# Tuning a minibinder against the Pca regulon regulatory protein

The target is the IclR-ED domain of the Pca regulon regulatory protein from *Pseudomonas putida*.

Target sequence: LAISAQPYLDRISDQLHEAANMATLEGDDILYIARSATVERLISVDLSVGGRLPAYCTSMGRILLAAMDDTSLREYLGRADLKARTSRTLHDPESLFACIQQVRAQGWCVVDQELEQGLRSIAVPIYDASGQVLAALNVSTHVGRVTRSELEQRFLPILLAASRDLCHQLFG

Starting minibinder, 82 residues: MSEKNKELFRKLGKKHGVPKEVYEHMIFNMARRVKNSKNGMTLADFLEILSGFLKEASEKYTDFYKEVYLAVKELLEEVKKQ

Predicted complex (target, then binder):
Amino acid sequence: LAISAQPYLDRISDQLHEAANMATLEGDDILYIARSATVERLISVDLSVGGRLPAYCTSMGRILLAAMDDTSLREYLGRADLKARTSRTLHDPESLFACIQQVRAQGWCVVDQELEQGLRSIAVPIYDASGQVLAALNVSTHVGRVTRSELEQRFLPILLAASRDLCHQLFG
Amino acid sequence: MSEKNKELFRKLGKKHGVPKEVYEHMIFNMARRVKNSKNGMTLADFLEILSGFLKEASEKYTDFYKEVYLAVKELLEEVKKQ
């Protein structure tokens, strides 16, 4: 997966001038499995492949949590260490459940300054042949460069096209 | 999810300038949820999904979601009259 995804991440990053990443869910964290080779911009959260971040407050984490059934999701929310990492962090279990239900219905996710002030990200799922979520793909950016509207209008279609094309390459 | 409902999404997406990748993804995601929910998805299930979209929508996509919600709601009301 990571090897096949690399060209797509690099193309996204070249086109959008922001870091593109792919992660899977491991326990309560996302695990970074691939990252674009493009030179990093001014984002202080910069994890290498193999790095971990909490799922509940990351764009890729919410995509991956949204793939759980409701019982598993409630179990996760009951056991996870839901800290307020910024003043904007959604960390209340019931609010997170509602948010992740929305992510499940919508099929993409923007997280705005919840992990770190200034960090804004948008994520989409990567599906396997059965239609189950295999991984999450995102772009991380800074609020001074990219607005939420731009993420949803310009970035989102590019991410969704890459997700669809990668799925077809691997399984179709 | 019926082809009529898919075409409604496409028509409204185009009307509101929603990128093709986005409204096709919404169709795919809803169709996938129907596939996983034995014996299809009810109109009430569609309304629940659409109300979630309205709550999360950015300002730009809000009018698109509102029109889709209203169209599905009207369809549900027509079915109840029969």

The site centres on two target helices, one bearing Gln102, Arg104, Ala105 and Gln106, the other Arg148, Glu152, Leu156, Pro157 and Leu160. Target Gly107, Trp108 and Gly131 contribute from loops, and Tyr127 from a strand. The starting binder meets this surface mainly with helices 2 and 3.

All structures and binding effects described here are computed predictions, not laboratory measurements. Each variant makes substitutions in the binder that is the running best, initially the starting design.

## 1. Histidine 25 to leucine

This variant's predicted binding falls far short of the running best. In helix 2, binder His25 hydrogen-bonds to the backbone of target Gly107 and rests against target Tyr127 and Leu160. With leucine, the binder cannot be placed reliably, so there are no new contacts to read. Leucine's side chain cannot hydrogen-bond, which plausibly removes an anchor. His25 stays.

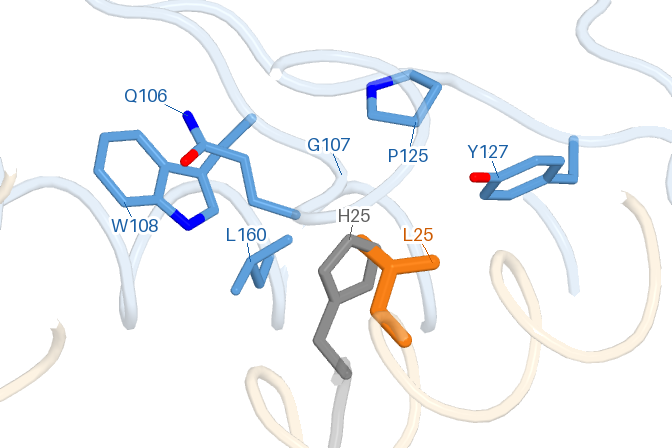
Histidine 25 to leucine near target Gly107, Tyr127 and Leu160, with the old side chain gray, the new one orange and target residues blue. These views use one predicted model apiece and draw its polar contacts as dashes; the text follows the consensus of the predictions, so the two can differ.

## 2. Glutamate 24 to aspartate

The computed affinity, set against the running best, comes out about even. Neither side chain at this helix 2 position keeps a lasting contact with the target, so shortening it while preserving the charge probably matters little. Glu24 is retained.

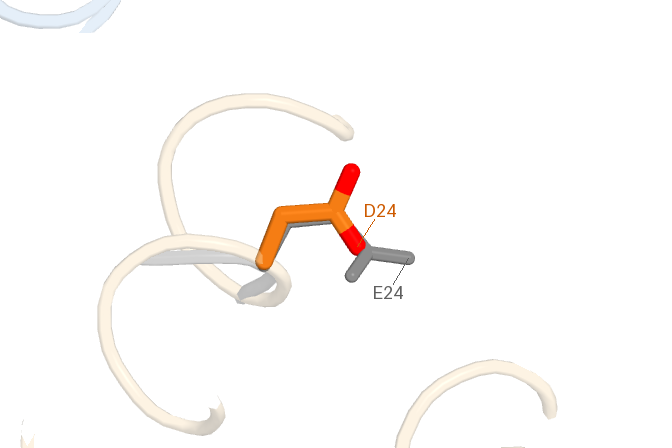
Glutamate 24 to aspartate, with no target residue near enough to draw.

## 3. Glutamate 21 to isoleucine

With this substitution, the binder is predicted to rank far above the running best. Binder Glu21, in helix 2, lies against target Pro157 alone, whereas Ile21 also reaches Leu160 and Ala161. These residues form a nonpolar patch, which a branched hydrocarbon should suit better than a carboxylate that prefers water.

Nearby, binder Val22 and Met26 gain contact with target Trp108, although binder Asn29 loses its hydrogen bonds to the target backbone. This variant becomes the running best.

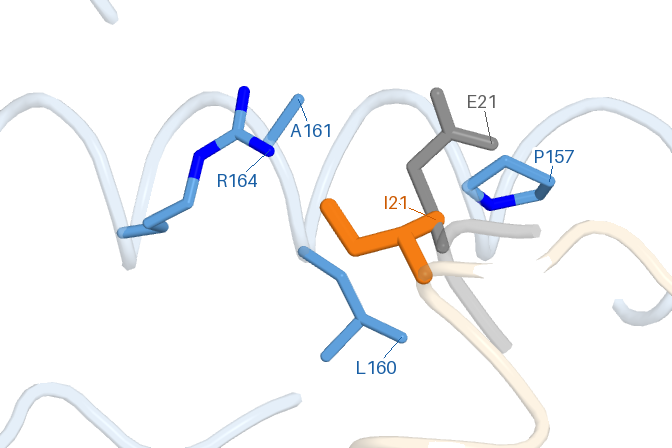
Glutamate 21 to isoleucine beside target Pro157, Leu160, Ala161 and Arg164.

## 4. Glycine 52 to threonine and glutamate 56 to glutamine

Threonine 52 with glutamine 56: a much worse predicted binder. In helix 3, binder Gly52 only grazes target Gln102, while binder Glu56 makes a salt bridge and a backbone hydrogen bond with target Arg148. Afterwards, both new residues touch and hydrogen-bond to Gln102, and those links to Arg148 are gone.

Losing the charge pair could hurt, as could adding bulk at position 52, but this variant cannot separate the two. Neither substitution is kept.

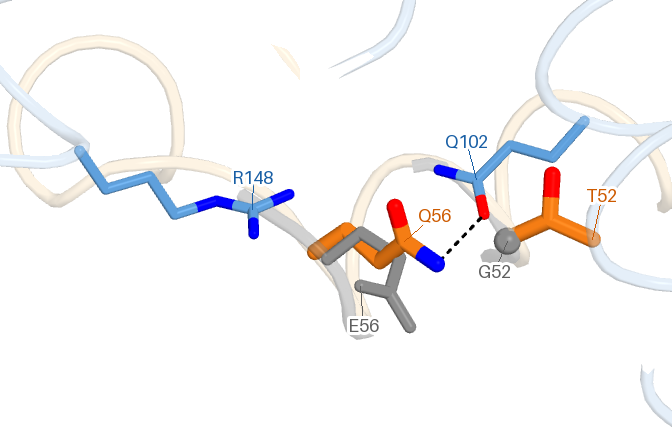
Glycine 52 to threonine and glutamate 56 to glutamine, with target Gln102 and Arg148.

## 5. Methionine 30 to isoleucine

If I had to sum up this prediction briefly, it would be "far worse". Binder Met30, in helix 2, only brushes target Ala105, yet the isoleucine variant has no dependable bound arrangement. So light a contact does not explain the drop. Perhaps isoleucine, which branches close to the backbone, disturbs the binder's own packing. Met30 stays.

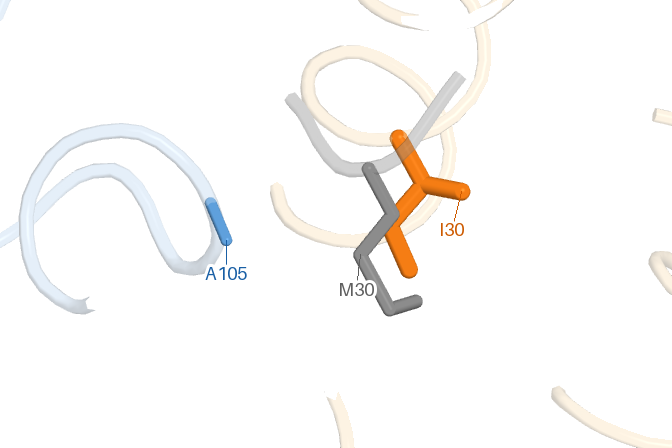
Methionine 30 to isoleucine next to target Ala105.

## 6. Phenylalanine 53 to leucine

In modelled binding, this variant underperforms the running best. Binder Phe53, in helix 3, covers target Ala105 and Gln106. Leu53 keeps Gln106 but trades Ala105 for Gln102, to which it makes a backbone hydrogen bond. The salt bridge from binder Glu56 to target Arg148 also disappears, as do helix 2 contacts with target Trp108, suggesting that the smaller side chain seats the binder differently. Phe53 is retained.

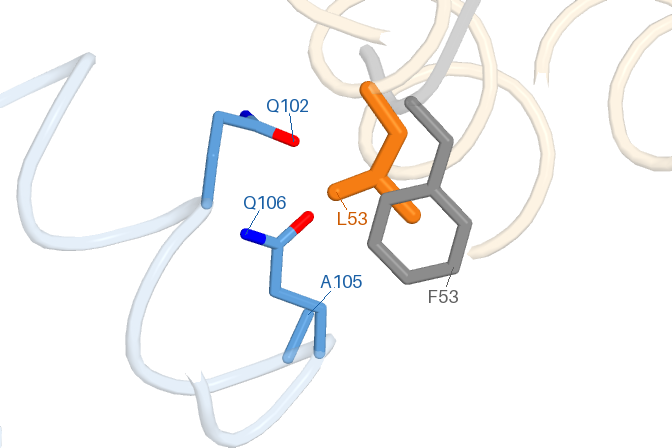
Phenylalanine 53 to leucine among target Gln102, Ala105 and Gln106.

## 7. Glycine 52 to threonine

Expected affinity comes out far behind the running best. Binder Thr52 presses on target Gln102, which glycine hardly reached, while binder Val22, His25 and Asn29 lose contact with target Trp108, Pro125 and Gly107, respectively. Added bulk on helix 3 may shift helix 2 out of place.

Threonine alone is thus enough for a large drop like that of variant 4, and the effect of glutamine 56 remains unknown. Gly52 stays.

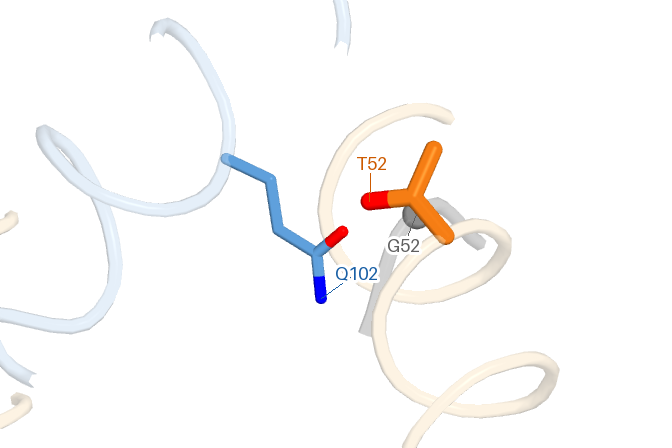
Glycine 52 to threonine beside target Gln102.

## 8. Isoleucine 21 to valine

With valine, the binder is predicted to rank far below the running best. Binder Val21 still meets target Pro157 and Leu160 but, being one carbon smaller, misses Ala161. Nonpolar character alone seems insufficient: the side chain probably has to span the patch. Ile21 is kept.

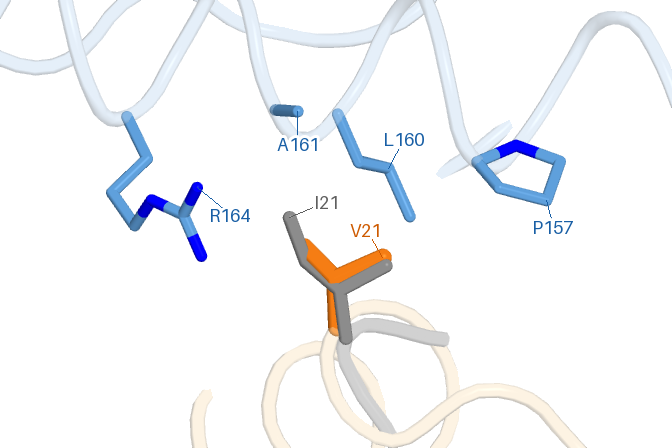
Isoleucine 21 to valine, with target Pro157, Leu160, Ala161 and Arg164.

## 9. Isoleucine 21 to methionine

Methionine at 21: a much worse binder, as computed. Binder Met21 keeps isoleucine's contacts with target Pro157, Leu160 and Ala161 and adds Arg164, so reach does not explain the result. Binder Val22 and Met26, however, leave target Trp108. A long, flexible chain may fit less snugly than isoleucine and give up more freedom on binding. Ile21 stays.

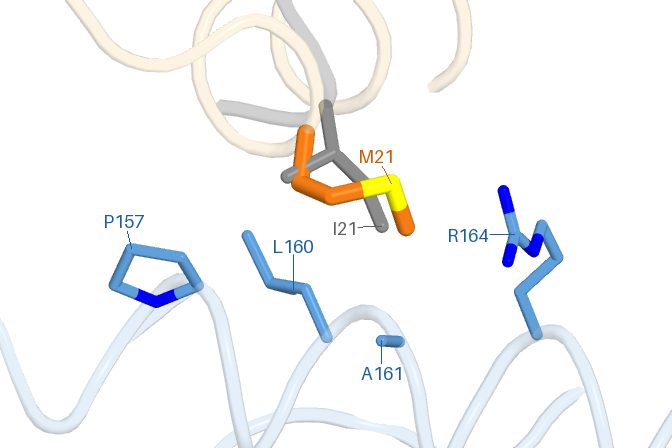
Isoleucine 21 to methionine, with target Pro157, Leu160, Ala161 and Arg164.

## 10. Methionine 26 to arginine

Summed up briefly, predicted binding is far worse. Binder Met26, in helix 2, leans on target Trp108, while the arginine variant yields no trustworthy placement. A likely reason is the cost of pushing a large charged group into a spot suited to nonpolar packing. Met26 is retained.

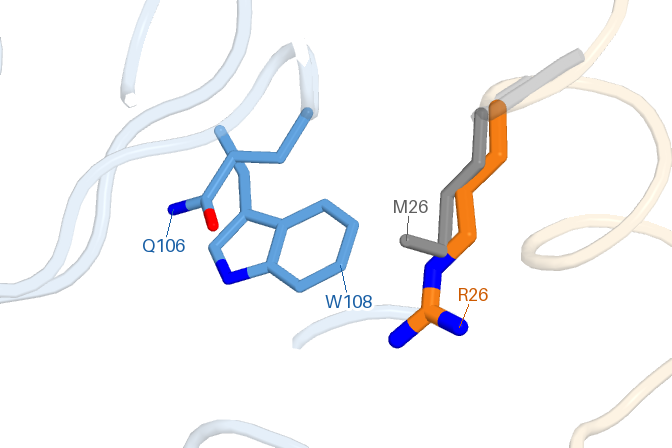
Methionine 26 to arginine near target Gln106 and Trp108.

## 11. Glutamate 67 to glutamine and valine 68 to alanine

This variant far outperforms the running best in predicted binding. Neither helix 4 position holds a steady contact with the target, before or after, but the binder shifts on the site. Binder Ile21 now reaches target Arg164, and binder Asn29 regains hydrogen bonds to the backbone of target Arg104 and Ala105. Binder Val22 leaves target Trp108 and Pro157.

The benefit appears indirect, perhaps through altered packing among the binder's helices, and cannot be assigned to either substitution alone. Both enter the new running best.

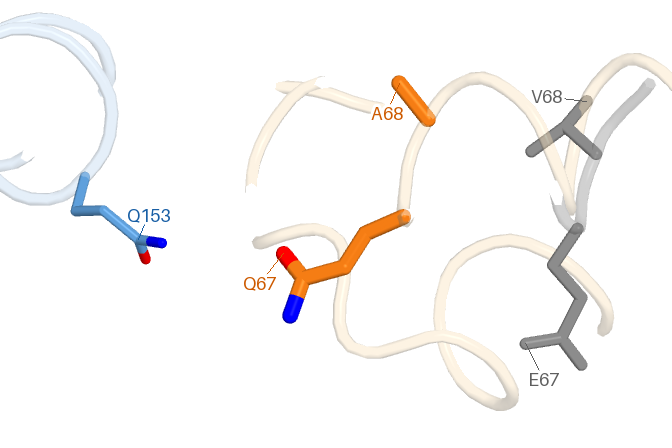
Glutamate 67 to glutamine and valine 68 to alanine, with the old binder overlaid on the new pose and target Gln153 drawn.

## 12. Phenylalanine 53 to histidine

Modelled affinity comes out roughly level with the running best. In the shifted arrangement, binder Phe53 contacts target Gln101, Gln102 and Ala105, whereas His53 contacts only Gln102. A flat ring may preserve something that leucine could not, although leucine was tried before the shift, so the comparison is loose. Phe53 stays.

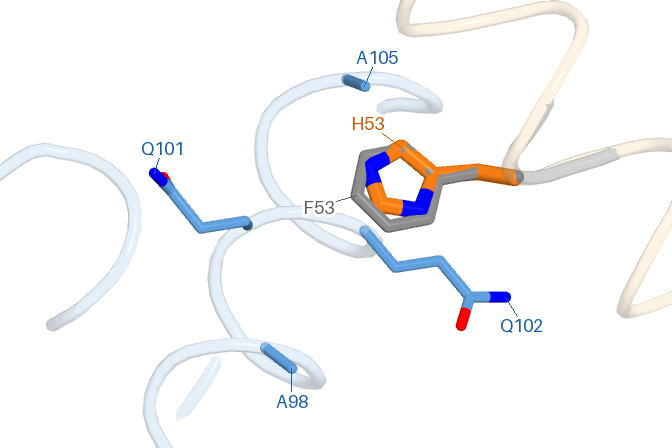
Phenylalanine 53 to histidine, with target Ala98, Gln101, Gln102 and Ala105.

## 13. Arginine 33 to glutamine

With glutamine, the binder is expected to rank slightly above the running best. Binder Arg33, in helix 2, lies against target Arg104, bringing positive charges together. Neutral Gln33 keeps the contact and presumably relieves the repulsion. Binder His25 also gains contact with target Tyr127. This variant becomes the running best.

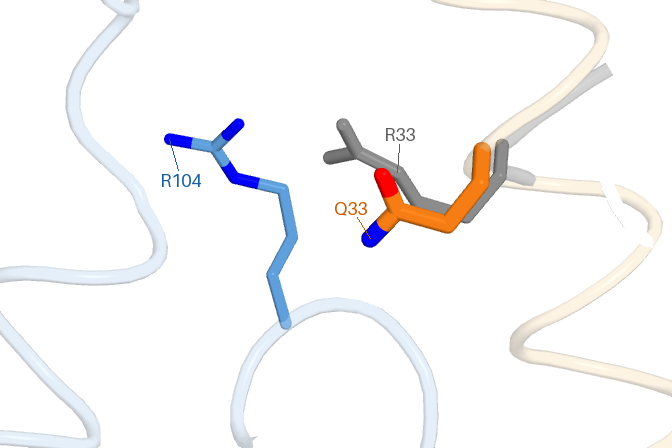
Arginine 33 to glutamine beside target Arg104.

## 14. Glutamine 33 to aspartate

Aspartate at 33: essentially no change in predicted binding. A negative charge might attract target Arg104, but where binder Gln33 rests against that residue, the shorter Asp33 only skims it and Ala105, forming no salt bridge. Removing the positive charge seems to be what helps here. Gln33 is kept.

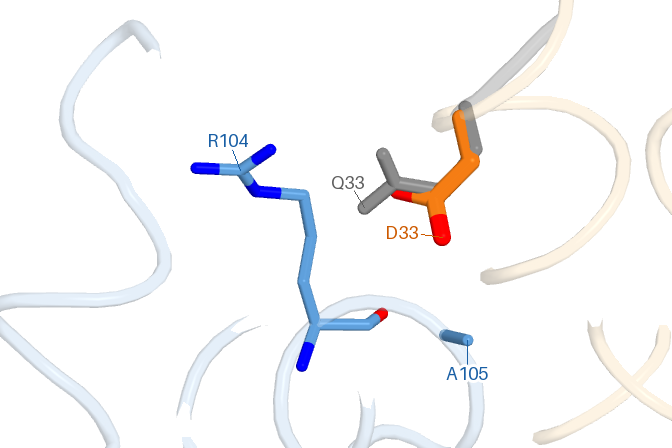
Glutamine 33 to aspartate near target Arg104 and Ala105.

## The final design and what the target wants

The overall best is variant 13, predicted to bind far better than the starting design, with a confidently modelled interface. It carries glutamate 21 to isoleucine, arginine 33 to glutamine, glutamate 67 to glutamine and valine 68 to alanine.

Final sequence: MSEKNKELFRKLGKKHGVPKIVYEHMIFNMARQVKNSKNGMTLADFLEILSGFLKEASEKYTDFYKQAYLAVKELLEEVKKQ

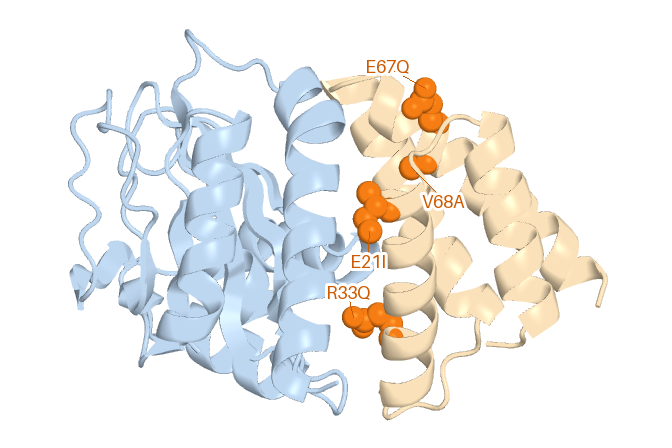
The whole final complex, with the target pale blue, the binder pale orange and side chains that differ from the start as orange spheres.

On binder helix 2, the predictions favor isoleucine at 21 for the target's Pro157, Leu160 and Ala161 patch, histidine at 25 for the Gly107 backbone, and methionine at 26 against Trp108. They mildly favor removing the positive charge at 33, opposite target Arg104.

On helix 3, they favor glycine at 52 and accept phenylalanine or histidine at 53. On helix 4, they favor Gln67 and Ala68 as a pair. Several untested binder positions also carry the final interface: Asn29 and Arg32 hydrogen-bond to the target backbone, Phe28 meets target Tyr127, and the aromatic Phe64 and Tyr65 lie against target Trp108 and Glu152.

The predictions argue against glutamate, valine or methionine at binder position 21, leucine at 25 or 53, arginine at 26, isoleucine at 30 and threonine at 52. Overall, they favor nonpolar side chains of closely matched shape, alongside polar groups that reach the target's backbone.